The target is an SHSP domain-containing protein from Acidobacteriota.

Target sequence: MEQKKGTPASEAAASVERVTEPKATIKIEGQEFELDAALAQEDKTLKVVLQPHFASVENANITREVKEGKLTVTIVKRAQHKGAR

Starting nanobody, numbered sequentially along the chain: QVQLVESGGGVVQPGRSLRLSCAASGSGGHVLGVGWYRQAPGKQRELVASINIVLAKINYADSVKGRFTISRDNSKNTMYLQMNSLKPEDTAVYYCYAEVVLTDDYGDPYIYNYWGQGTQVTVSS

All structures and effects described here are unverified predictions from a structural model, not measurements.

The first variant changes binder Leu32, which rests against target Val49 from CDR1, to Phe. In our computational screen, this mutation is predicted to weaken binding greatly. No reliable complex emerges, perhaps because the ring is too bulky for this site.

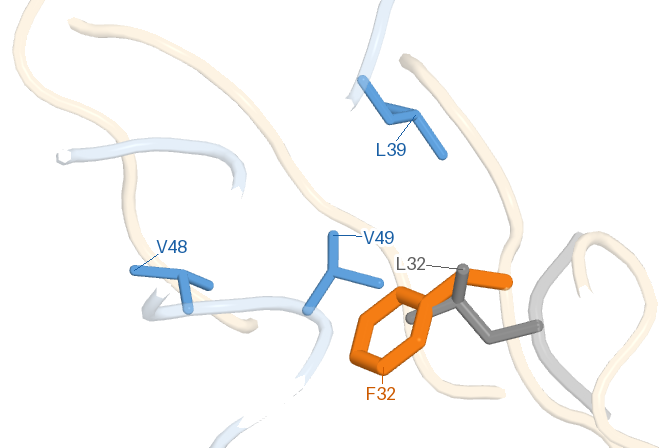
Leu32 to Phe near target Leu39, Val48 and Val49, with the old side chain gray, the new one orange and target residues blue. Dashes in these pictures mark polar contacts in a single prediction; a bond that most other predictions lack is treated as absent in the text.

The starting design remains the working design and next receives Leu32 to Ile, Leu55 to Pro and Pro109 to Leu. Leu32 contacts target Val49; Leu55 (CDR2) meets target Phe33, His53 and Phe54; Pro109 (CDR3) meets target Lys44, Thr45 and Val48. The predicted effect on affinity is detrimental. The binder's placement becomes uncertain, and no single mutation can be blamed.

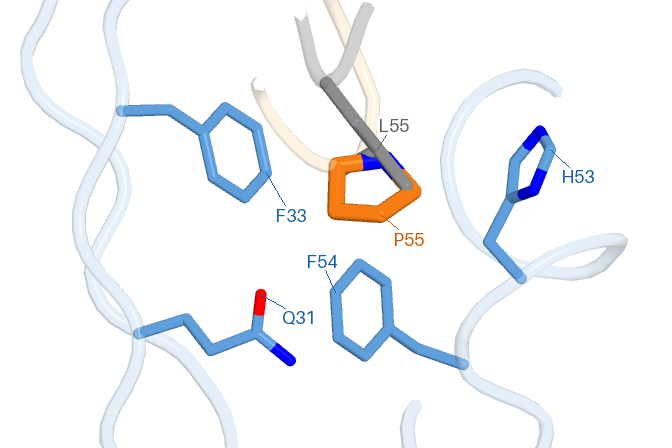
Leu55 to Pro near target Gln31, Phe33, His53 and Phe54.

Another variant combines Asn52 to Ser, Lys57 to Thr and Gly107 to Glu. Asn52 hydrogen-bonds to target His53, Lys57 has no lasting contact, and Gly107 grazes target Glu42 and Lys44. With these in place, the modelled binder roughly matches the working design, which is retained. Ser52 only brushes His53 and the other two make no stable contact, suggesting that the hydrogen bond is dispensable.

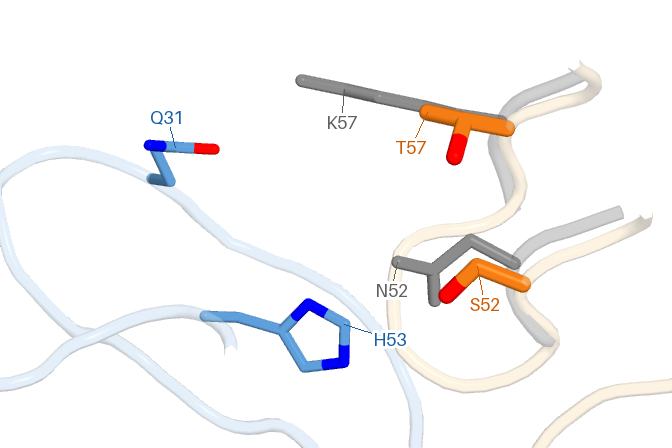
Asn52 to Ser and Lys57 to Thr, with target Gln31 and His53.

Thr103 to Ile alters a CDR3 residue with no consistent target contact. The mutation is predicted to strengthen binding and joins the working design. Ile103 lies against target Thr45, probably adding buried nonpolar surface.

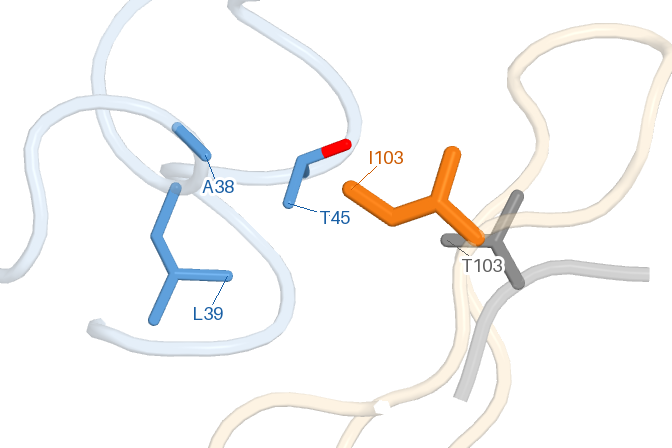
Thr103 to Ile near target Ala38, Leu39 and Thr45.

Pro109 to His replaces the ring seated on target Lys44, Thr45 and Val48. The expected effect on affinity is strongly detrimental. The model cannot place the binder reliably; proline may supply both a compact fit against this helix and a rigid loop.

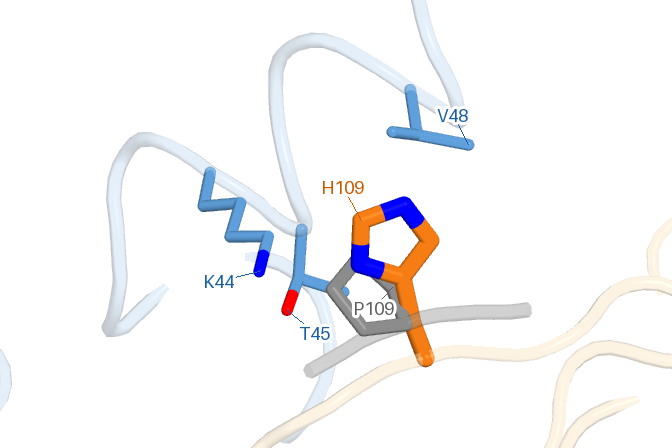
Pro109 to His near target Lys44, Thr45 and Val48.

His30 to Tyr, Leu55 to Asp and Pro109 to Gln come together. His30 hydrogen-bonds to target Asp36 and contacts Leu39, Leu55 meets the target's aromatic residues, and Pro109 sits on the helix. This binder is predicted to underperform the working design by far. No dependable complex forms. Polar groups at 55 and 109 may suit those surfaces poorly, but their effects are not separated.

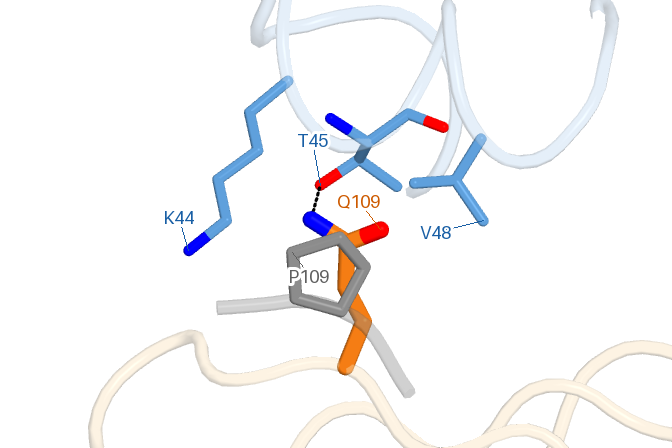
Pro109 to Gln near target Lys44, Thr45 and Val48.

Val101 to Thr changes a CDR3 contact with target Leu39. The screen predicts weaker binding. Thr101 keeps the contact, so the likely cost is a hydroxyl replacing a methyl beside a hydrophobic side chain.

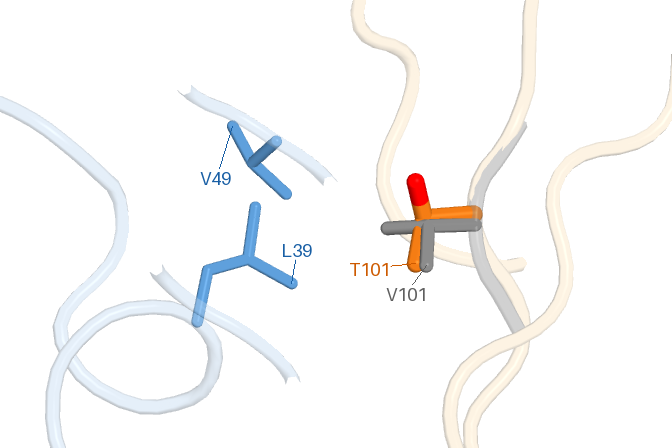
Val101 to Thr near target Leu39 and Val49.

The next variant carries His30 to Tyr, Asn52 to Val and Leu55 to Gly. Beforehand, His30 engages target Asp36 and Leu39, Asn52 now only skims target His53, and Leu55 covers target Phe33, His53 and Phe54. The predicted effect on affinity is strongly beneficial, and all three enter the working design. Tyr30 spreads across target Asp36, Ala38 and Leu39, while Val52 and Gly55 make only glancing contacts. Binder Val54 gains contacts with target Leu50 and Phe54. Removing the leucine may let Val54 settle deeper, although the gain belongs to the set.

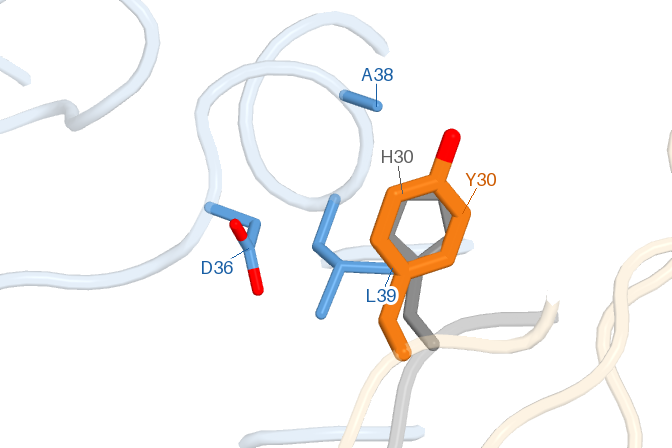
His30 to Tyr near target Asp36, Ala38 and Leu39.

Gly55 to Val adds a side chain where the binder grazes target Gln31, Phe33 and Phe54. With it, the modelled binder falls far short of the working design. Val55 contacts target Phe33 and Phe54, but binder Val54 loses both, along with target Leu50. Bulk at 55 apparently displaces a more valuable neighbor.

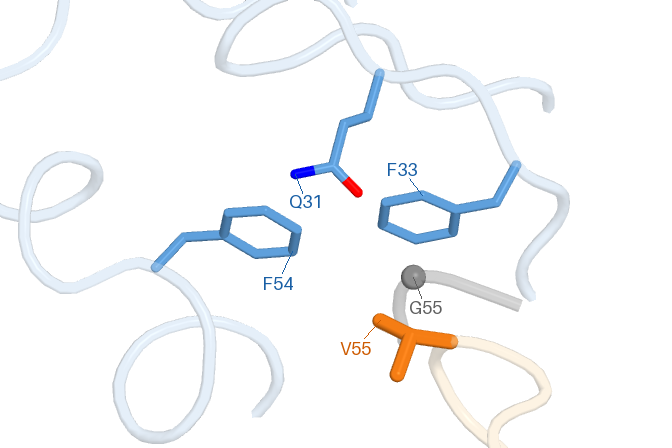
Gly55 to Val near target Gln31, Phe33 and Phe54.

Ile53 to Lys changes a CDR2 residue in faint contact with target Phe33, Glu34 and Leu35. It is predicted to strengthen binding and is carried forward. Lys53 forms a salt bridge with target Asp36, which presumably outweighs repulsion from nearby target Lys23.

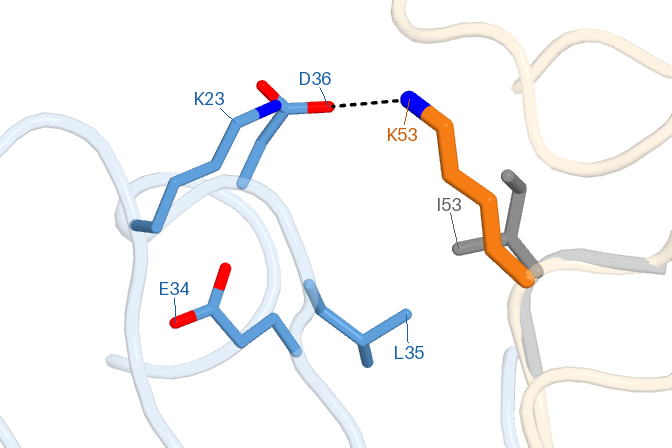
Ile53 to Lys near target Lys23, Glu34, Leu35 and Asp36.

Tyr30 to Leu, Lys53 to Val and Ile103 to Thr follow. Tyr30 covers target Asp36, Ala38 and Leu39, Lys53 pairs with Asp36, and Ile103 now only brushes target Ala38, Leu39 and Thr45. The computed effect on affinity is strongly detrimental. Leu30 misses Ala38, Val53 cannot form the salt bridge, and Thr103 has no stable contact; each loss may contribute.

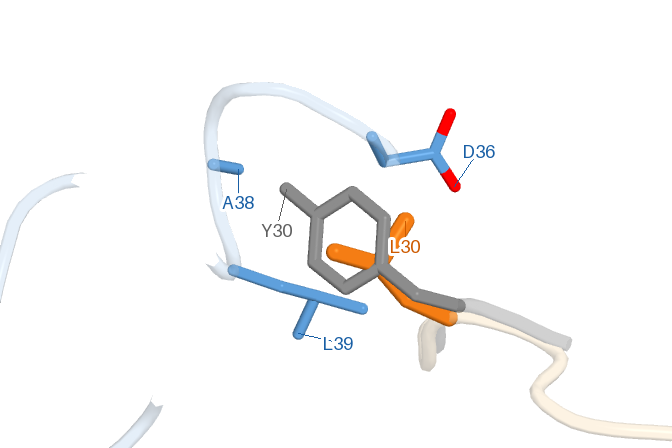
Tyr30 to Leu near target Asp36, Ala38 and Leu39.

One variant joins Val54 to Phe, Pro109 to Gln and Ile111 to Tyr. Val54 nestles among target Phe33, Leu50, His53 and Phe54, while Pro109 and Ile111 rest on the helix, sharing target Val48. The binder is expected to trail the working design badly. Its position is unresolved, possibly because larger side chains crowd both patches.

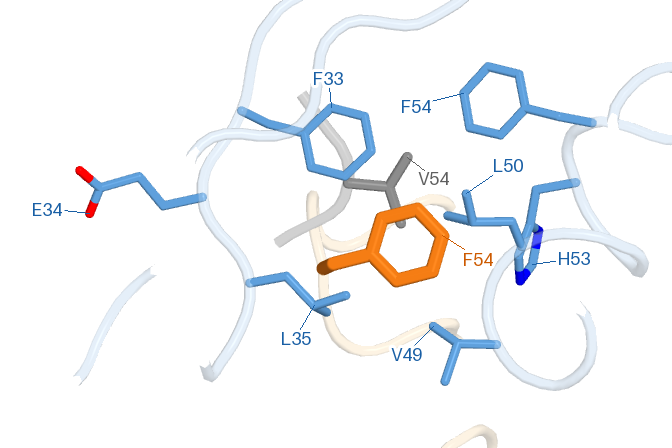
Val54 to Phe near target Phe33, Glu34, Leu35, Val49, Leu50, His53 and Phe54.

Leu32 to Gly, Gly107 to Ile and Pro109 to Ser affect, respectively, the contact with target Val49, a backbone hydrogen bond now made to target Lys44, and the proline's seat on the helix. The screen predicts much weaker binding. Gly32 loses Val49, Ile107 merely skims Lys44, and Ser109 hydrogen-bonds to target Thr45 but gives up Lys44 and Val48. New contacts from binder Val101 to target Val49 and binder Ile103 to target Ala38 apparently cannot compensate.

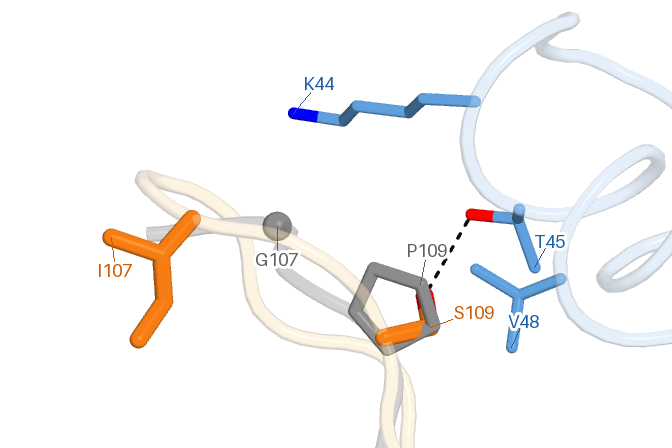
Pro109 to Ser and Gly107 to Ile near target Lys44, Thr45 and Val48.

Val54 to Leu lengthens the side chain held by target Phe33, Leu50, His53 and Phe54. The predicted effect on affinity is strongly detrimental. Leu54 keeps the first three contacts but trades target Phe54 for Val49. Since both residues are hydrophobic, the pocket probably selects for size and shape.

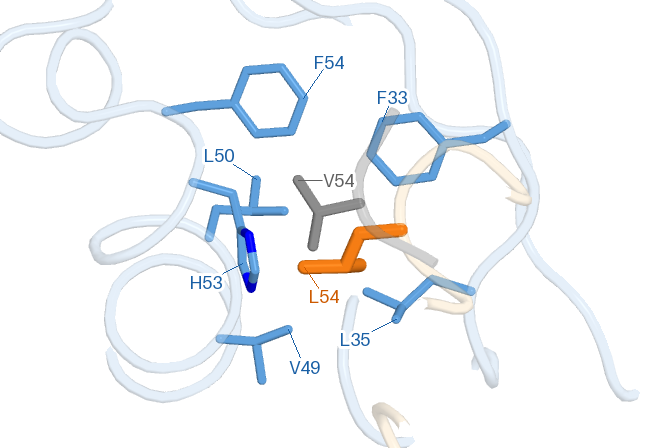
Val54 to Leu near target Phe33, Leu35, Val49, Leu50, His53 and Phe54.

Tyr30 to Lys, Val54 to Arg and Tyr106 to Gln replace the ring over target Asp36, Ala38 and Leu39, the pocket valine, and a residue grazing target Lys44. The modelled binder greatly underperforms the working design. No trustworthy complex is found; a long, charged arginine in the pocket is a plausible but unisolated cause.

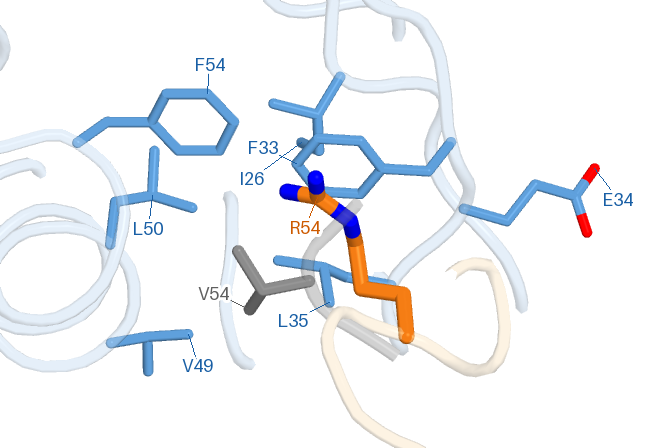
Val54 to Arg, laid onto the earlier design's pose, with target Ile26, Phe33, Glu34, Leu35, Val49, Leu50 and Phe54.

Tyr30 to His, Val52 to Asn and Gly55 to Leu restore three starting residues. Tyr30 spans target Asp36, Ala38 and Leu39, Val52 skims target His53, and Gly55 skims target Gln31 and Phe33. The screen predicts much weaker binding. His30 regains its hydrogen bond to Asp36, Leu55 meets target His53 and Phe54, and Ile103 returns to target Thr45. However, Lys53 loses its salt bridge, and binder Val54 loses target Leu50 and Phe54, again consistent with obstruction from position 55.

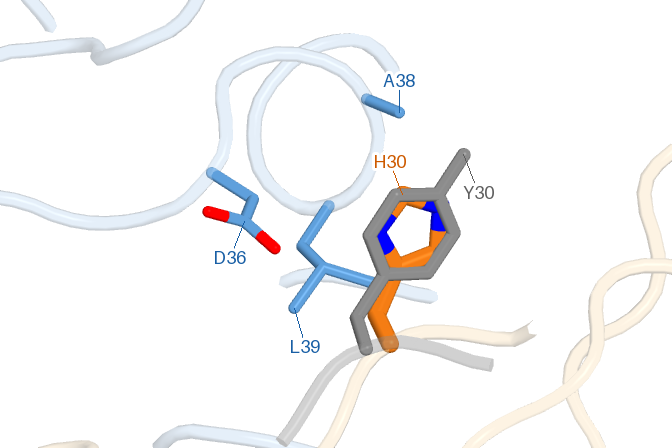
Tyr30 to His near target Asp36, Ala38 and Leu39.

Gly107 to Asn changes the residue whose backbone hydrogen-bonds to target Lys44. Essentially no effect on affinity is expected, and Gly107 stays. Asn107 keeps that bond and adds one to target Glu42, perhaps too exposed to water to matter.

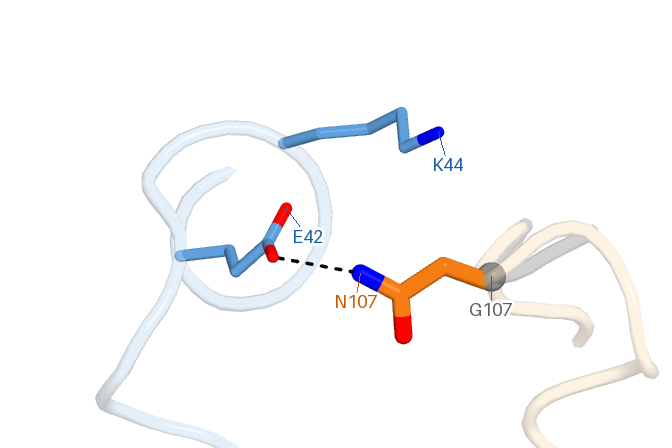
Gly107 to Asn near target Glu42 and Lys44.

The best design overall carries His30 to Tyr, Asn52 to Val, Ile53 to Lys, Leu55 to Gly and Thr103 to Ile. It is predicted to bind far better than the starting nanobody, through a confidently modelled interface.

Final sequence: QVQLVESGGGVVQPGRSLRLSCAASGSGGYVLGVGWYRQAPGKQRELVASIVKVGAKINYADSVKGRFTISRDNSKNTMYLQMNSLKPEDTAVYYCYAEVVLIDDYGDPYIYNYWGQGTQVTVSS

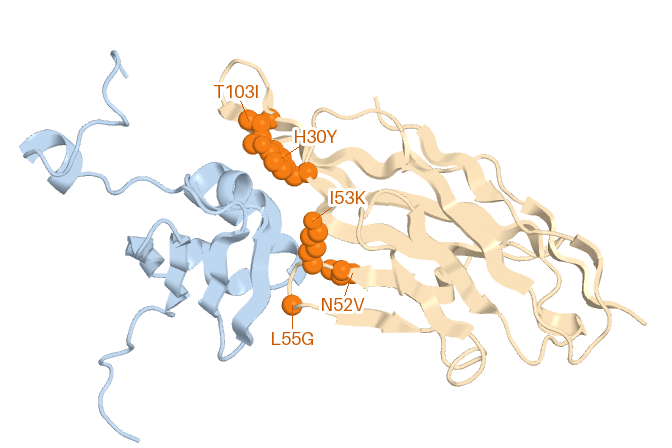
The final complex, with the target pale blue, the binder pale orange and side chains that differ from the start as orange spheres.

The predictions favor a compact valine at binder position 54, set among target Phe33, Leu50, His53 and Phe54, with glycine at 55 leaving it room. Around target Asp36 and Leu39, they favor a positive charge at binder 53, a nonpolar valine at 101 and tyrosine at 30, though that tyrosine is never tested alone. The target helix spanning Lys44 to Val49 is best served by binder Leu32, Pro109 and Ile111, with Asp108 forming a salt bridge and the backbone of 107 a hydrogen bond to Lys44. Isoleucine is preferred to threonine at binder 103. The predictions argue against enlarging binder positions 32, 54 or 55, replacing Pro109, or trading nonpolar contact for polar groups, and the side-chain hydrogen bonds seen at 52 and 107 appear to add little.